Tuning a nanobody against a thioredoxin

The surface this nanobody covers runs from the target's cysteine-bearing active-site loop, across a valine-rich patch of neighbouring loops, to an acidic stretch and a short helix. The target is a thioredoxin from Candidatus Thioglobus sp. All structures and outcomes here are computed, and none has been confirmed by experiment.

Target sequence: MIKKIVKLSSASCSPCKQYEPIFNSFKSELESLGWTIEILDVTEDRGGAYAQKYGVRGVPATLIIEEGKDPVVKMGVVNSVSDLLDS

Starting nanobody: QVQLVESGGGLVQAGGSLRLSCAASGSNFRNAILGWYRQAPGKQRELVATITSGGSTRYADSVKGRFTISRDNAKNTVYLQMNSLKPEDTAVYYCRHLENGTGIMEIYWGQGTQVTVSS

Predicted structure:
Amino acid sequence: MIKKIVKLSSASCSPCKQYEPIFNSFKSELESLGWTIEILDVTEDRGGAYAQKYGVRGVPATLIIEEGKDPVVKMGVVNSVSDLLDS
Amino acid sequence: QVQLVESGGGLVQAGGSLRLSCAASGSNFRNAILGWYRQAPGKQRELVATITSGGSTRYADSVKGRFTISRDNAKNTVYLQMNSLKPEDTAVYYCRHLENGTGIMEIYWGQGTQVTVSS
């Protein structure tokens, strides 16, 4: 069963730099809840494909992808697991 | 509102050349990271070329030496010069701009222009 979080960023993105330590502060909590985590650059092929597929119009963005559910796109800095997973 | 208008696509014989243009309006173009992507039928969209605000370029291995990306900040236009075209270059070519917004870096795409290379 797919249970994946994808963090989309770009190397020249100032808000992405801001988000990096924040996301890293709760990354292990997400992993302990069973999420697989990918961190991708939207200027590269795989990150660009994810951005196009899920209609992501900016970075940083966090995608929540679960088999059998509609994908969720959270734009900008997300400060906690609660903010990310509670819709 | 940023709008991107692509032009220059068409049908060309193998070995020929095309020049794609992407004109931007409403854009902070001078500071944008610009790129060209392409998507062939049944394939994922792939990077072709990028150019930074400082003018540094990067190319996919499959087009290196044949394609050249350039920018004209006075005309808010990015170009892709495509030489020595091959049938495998057949795809819809998309212009992409990355631009700073409030709290995010925004991603803008054009509508695409078809390039068809016949053998």

Residues are numbered sequentially along each chain, without an antibody numbering scheme. Every substitution is in the nanobody, and each mutant is built on and compared with the reference, the best design so far.

1. R58N and I107G come together. In CDR2, R58 forms a salt bridge with the target's E44. In CDR3, I107 rests against the target's V42, R57 and G58 and makes a backbone hydrogen bond to R57. Does this mutant bind better than the reference? Prediction: no, binding declines. It has no reliable docked position, plausibly because it gives up both a charge pair and a hydrophobic side chain.

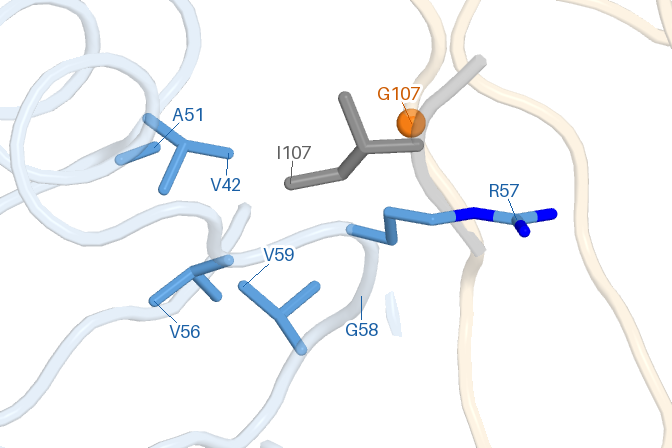
I107G beside the target's V42, R57 and G58, with the old side chain gray, the new one orange and target residues blue. Here and below, any dashes link polar atoms that lie close in one sampled model; the text goes by what most predictions agree on, which may be fewer bonds.

2. N28D changes a CDR1 residue with no lasting target contact, and I104L changes a CDR3 residue lying against the target's V59. Would switching to this mutant improve our design? Prediction: yes, an improvement. D28 stays clear, while L104 keeps V59 and also reaches the target's M75. Leucine branches farther from the backbone, which may help it span both, though N28D could contribute. This becomes the reference.

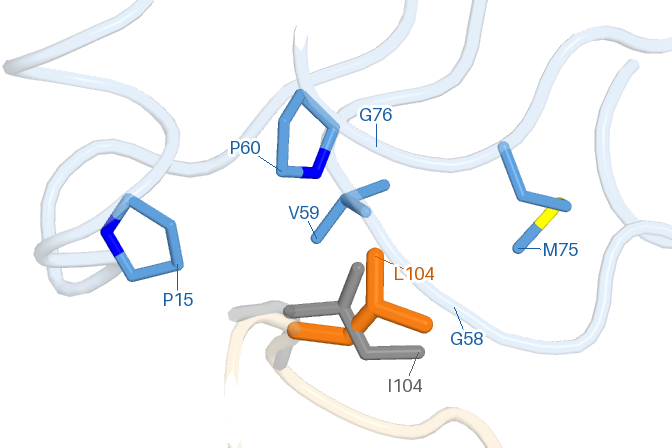
I104L with the target's V59, P60 and M75.

3. I33V shortens a CDR1 residue that grazes the target's S10, S12 and T43, and I107V shortens the one against its V42, R57 and G58. Is binding impaired? Prediction: yes, severely. No convincing complex forms. Each substitution removes just one carbon, suggesting that a close fit matters at one or both sites.

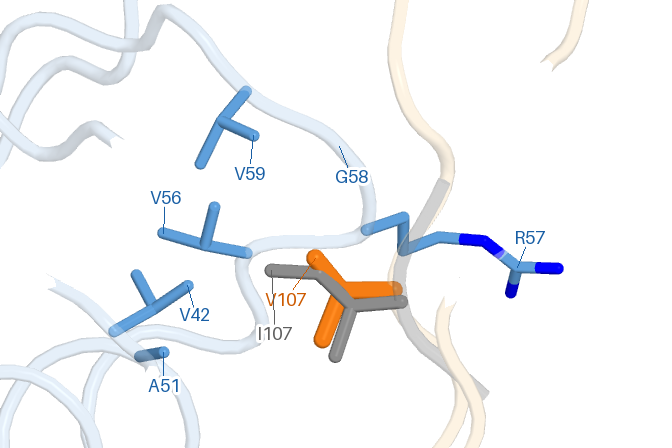
I107V near the target's V42, R57 and G58.

4. L34N alters a CDR1 residue without steady contacts, and L104I alters the contact with the target's V59 and M75. M105K replaces a methionine that nestles against the target's S12, C13 and V59, its backbone hydrogen-bonded to V59. Does binding improve on the reference? Prediction: no, it falls sharply. The pose becomes uncertain. Burying lysine's charge in a largely nonpolar site is probably costly, and N34 could disturb the nanobody's own core.

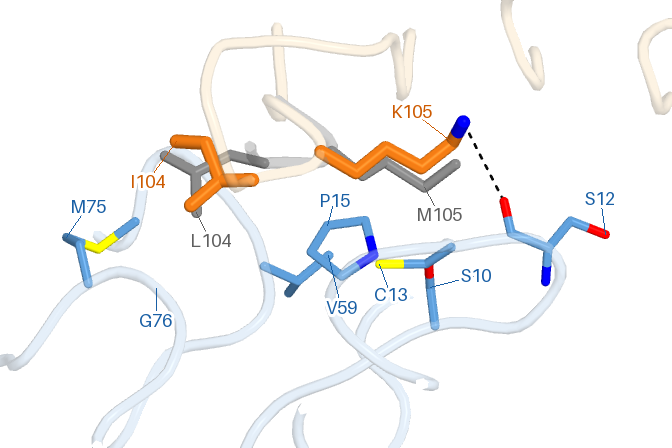
M105K and L104I with the target's C13, V59 and M75.

5. R96N replaces a CDR3 arginine that hydrogen-bonds to the backbone of the target's V42, and I107T changes the residue against its V42, R57 and G58. Would this mutant serve us better? Prediction: no, a major setback. It finds no dependable placement. Asparagine may fall short of the V42 backbone, and threonine brings a hydroxyl to a nonpolar contact.

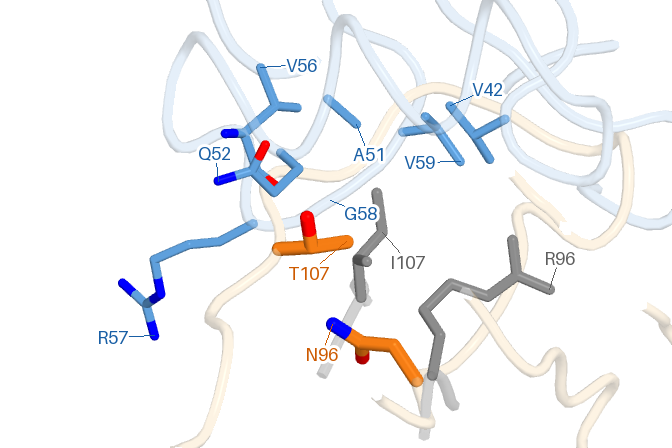
I107T and R96N laid onto the earlier design's pose, near the target's V42, R57 and G58.

6. S53A changes a CDR2 residue that does not steadily meet the target, and G103S changes a CDR3 residue that brushes the target's P15 and P60. Does binding suffer? Prediction: not at all, it is enhanced. Both positions keep their contact patterns, but the nanobody's N100 gains hydrogen bonds to the backbone of the target's S12 and S14, while its L47 stops packing against the target's E44. Replacing a flexible glycine may settle CDR3, though the two substitutions are not separated. Both carry forward.

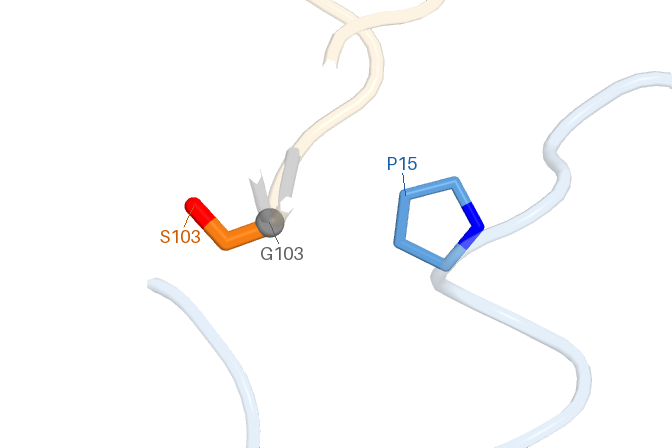
G103S next to the target's P15.

7. R96I replaces the hydrogen-bond donor to the target's V42, and S103A alters the light contact with its P15 and P60. Is binding better than the reference's? Prediction: no, it is on a par. I96 only skims V42, A103 sits much as serine did, and the nanobody's I33 now presses on the target's S12. The hydrogen bond seems dispensable here, perhaps offset by that packing. The reference stays.

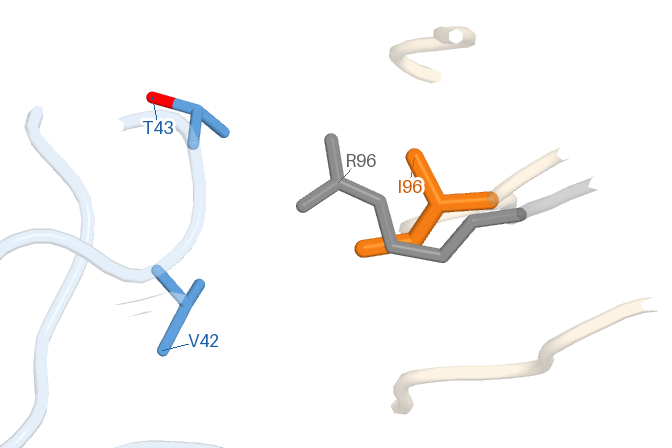
R96I with the target's V42 and T43.

8. R58Y replaces the salt-bridge partner of the target's E44, and I107R replaces the isoleucine on its V42, R57 and G58. Would adopting this pair help? Prediction: no, a large step back. The mutant cannot be placed with confidence. Tyrosine offers E44 no charge, and the new arginine would sit close to the target's own positive R57.

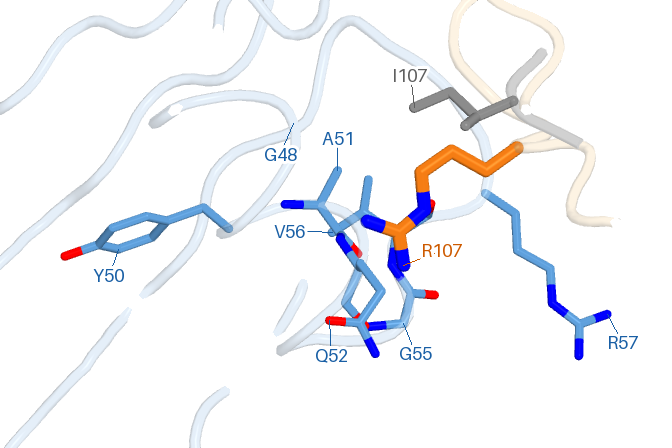
I107R laid onto the earlier design's pose, near the target's Q52, V56 and R57.

9. R58S changes the residue paired with the target's E44, and L104I the one touching its V59 and M75. Is binding weakened? Prediction: yes, greatly. S58 has no steady contact, and I104 keeps V59 but loses M75. Shorter reach at both positions is a likely cause, with the shares unknown.

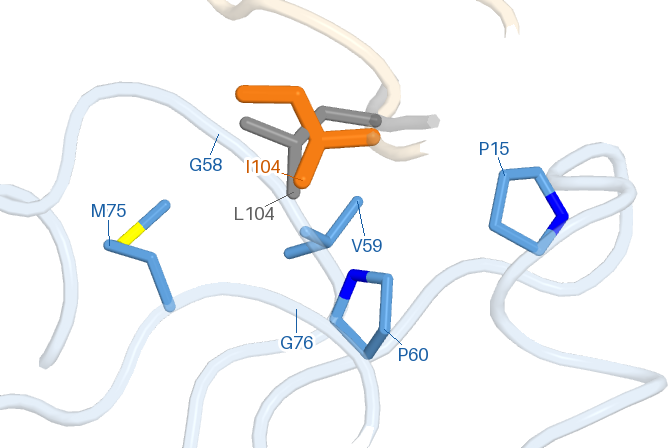
L104I with the target's V59 and M75.

10. R58K and R96K exchange the arginines that meet the target's E44 and V42 backbone, respectively. Does this mutant outbind the reference? Prediction: yes, binding improves. K58 keeps the salt bridge and K96 the hydrogen bond. Lysine is also long and positive, which would explain its being tolerated, but the contacts do not explain the gain. This is the new reference.

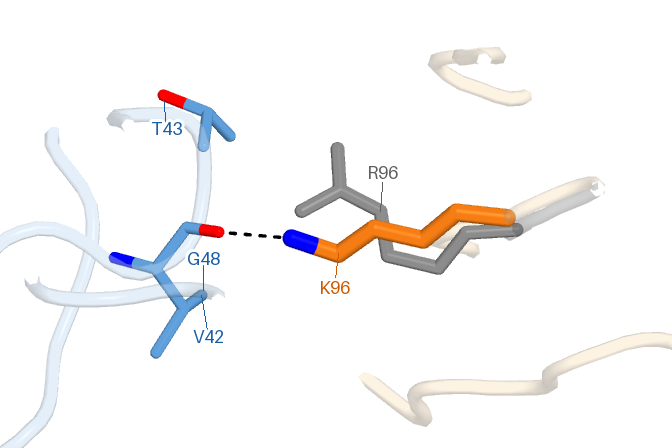
R96K near the target's V42, T43 and G48.

11. G101T and T102V alter CDR3 residues at the fringe of the target's P15, while I107A trims the side chain on its V42, R57 and G58. Would this be an upgrade? Prediction: no, a heavy setback. No trustworthy pose emerges. Alanine probably leaves a gap, and losing G101 may strain the loop's turn.

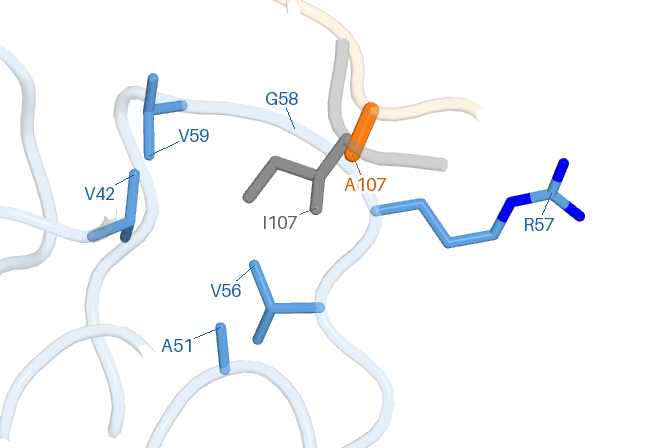
I107A beside the target's V42, R57 and G58.

12. S56I changes a CDR2 residue with no regular target contact, and K96R changes the donor to the target's V42 backbone. Is binding impaired? Prediction: yes, it is. I56 stays clear and R96 keeps the hydrogen bond, but the nanobody's N100 loses its bond to the target's S14. A small shift in CDR3 may be responsible. The reference stands.

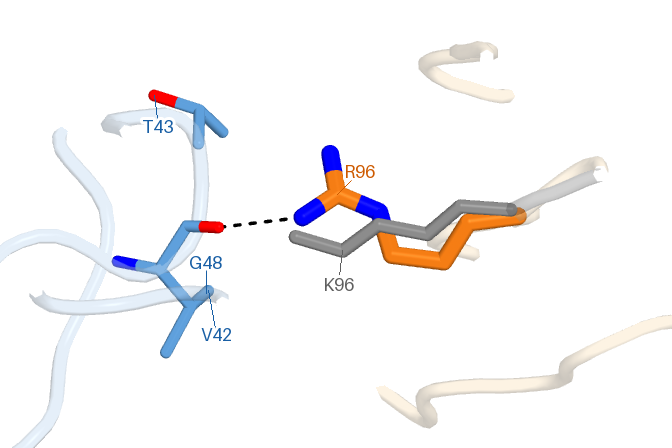
K96R with the target's V42, T43 and G48.

13. L98I changes a CDR3 residue lightly touching the target's V42 and T43, N100Y the one bonded to its S12 and S14, and I107D the one against its V42, R57 and G58. Does binding beat the reference? Prediction: no, it drops steeply. The docking is unreliable. Tyrosine cannot copy asparagine's compact hydrogen bonding, and aspartate likely suits a nonpolar contact poorly.

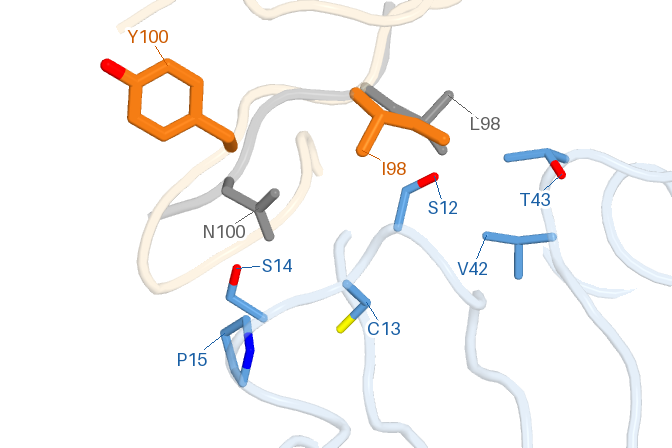
N100Y and L98I laid onto the earlier design's pose, near the target's S12, S14, V42 and T43.

14. N100E replaces the asparagine bonded to the target's S12 and S14, and L104I the leucine that in this reference packs against its V59. Would the swap pay off? Prediction: no, it is far worse. E100 merely brushes the target's S14 and P15, and I104 keeps V59. The nanobody's L98 gains packing on the target's V42, but its M105 no longer packs against S12 or V59. Glutamate's side chain cannot donate hydrogen bonds, which may unseat the loop.

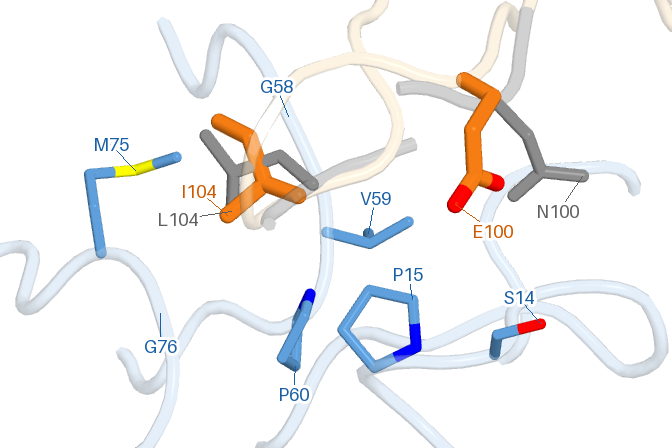
L104I and N100E with the target's S14, P15 and V59.

15. N100D and L104G revisit the contacts with the target's S12 and S14 backbone and its V59. Does binding suffer? Prediction: yes, badly. D100 holds no steady contact, G104 only grazes the target's P15, V59 and P60, and the nanobody's M105 loses the target's S12. Aspartate has asparagine's size without its donor group, and glycine has no side chain to pack, so both probably cost something.

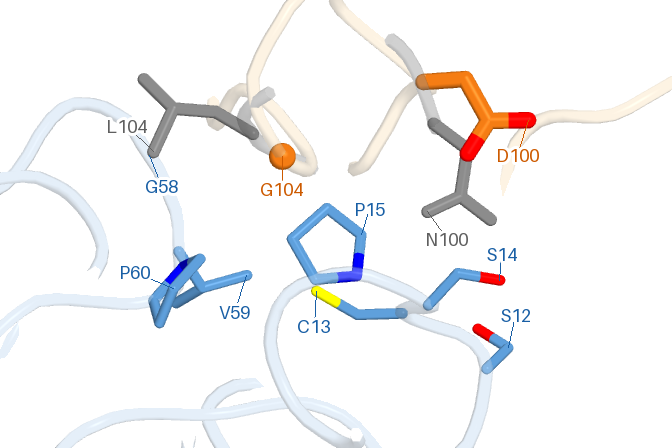
L104G and N100D near the target's S12, S14 and V59.

16. S56I and K96R return, at the noncontacting CDR2 site and the donor to the target's V42, now with S103H at the edge of its P15 and P60. Is binding better than the reference's? Prediction: yes, it improves. I56 stays clear, R96 keeps its bond and H103 lightly touches the target's P15, V59 and P60. The nanobody's M105 and I107 lose packing on the target's S12 and V42, respectively. Only H103 distinguishes this from mutant 12, so it earns the credit in this setting, perhaps by preserving N100's bond to the target's S14. All three carry forward.

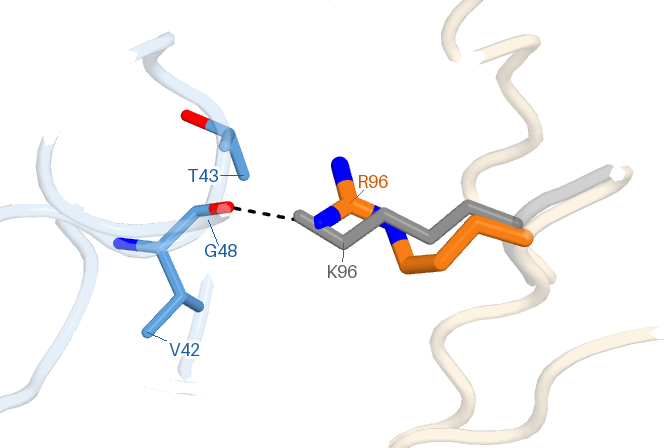
K96R beside the target's V42, T43 and G48.

17. I33H and L98H change residues that skim the target's S12 and T43, respectively, and L104W changes the leucine on its V59 and M75. Would this mutant be a better choice? Prediction: no, a severe setback. It has no well-defined pose. Three rigid rings may crowd the interface, though none is tested alone.

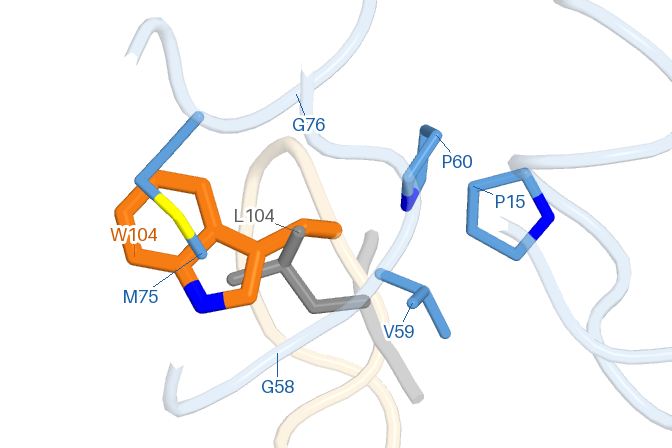
L104W with the target's P15, V59 and M75.

18. L98S changes the slight contact with the target's T43, L104V the contact with its V59 and M75, and M105I the methionine against its C13 and V59. Is binding impaired? Prediction: yes, strongly. No credible complex results. Valine and isoleucine branch next to the backbone, which may cost reach and disturb position 105's backbone bond to the target's V59.

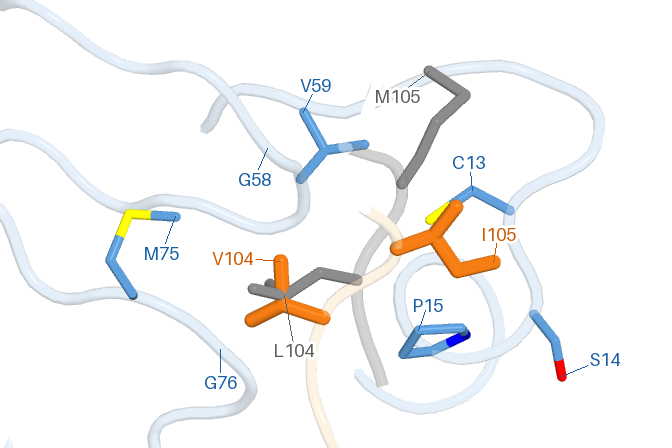
M105I and L104V with the target's C13, V59 and M75.

The best design overall is mutant 16, predicted to bind far better than the start and with a confidently modelled interface. It carries N28D, S53A, S56I, R58K, G103H and I104L.

Final nanobody: QVQLVESGGGLVQAGGSLRLSCAASGSDFRNAILGWYRQAPGKQRELVATITAGGITKYADSVKGRFTISRDNAKNTVYLQMNSLKPEDTAVYYCRHLENGTHLMEIYWGQGTQVTVSS

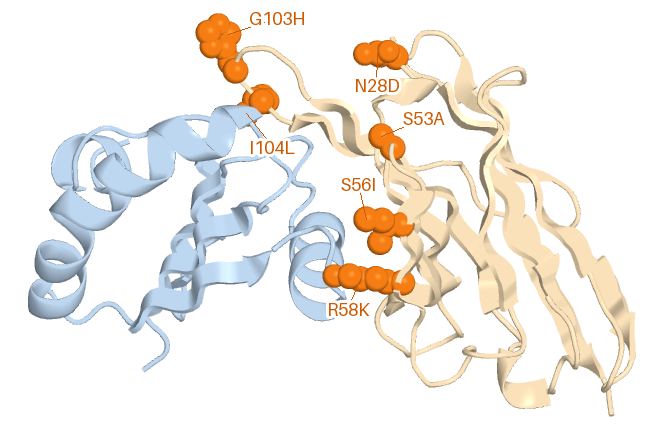
The final complex, with the target pale blue, the nanobody pale orange and side chains that differ from the start as orange spheres.

So what does this target want? The predictions favor a CDR3 whose backbone pairs with the target's R57 and V59, backed by nonpolar side chains: leucine at 104 on the target's V59 and M75, methionine at 105 on its C13 and V59, and isoleucine at 107 along its V56 to G58. They favor asparagine at 100 for the target's S12 and S14 backbone, and histidine at 103. Arginine or lysine at 96 bonds to the target's V42, although one mutant manages without that bond. A positive residue at 58 also looks useful, even if its salt bridge is not among the final model's main contacts. The framework completes the interface, with Y37 on the target's V42 and G48, L47 on its E44 and D45, and R45 and W109 on its Q52.

The predictions disfavor acids or tyrosine at 100, neutral residues at 58, and departures from L104, M105 or I107. Those substitutions all come with others, so these warnings rest on recurring patterns, with no single substitution shown to be at fault.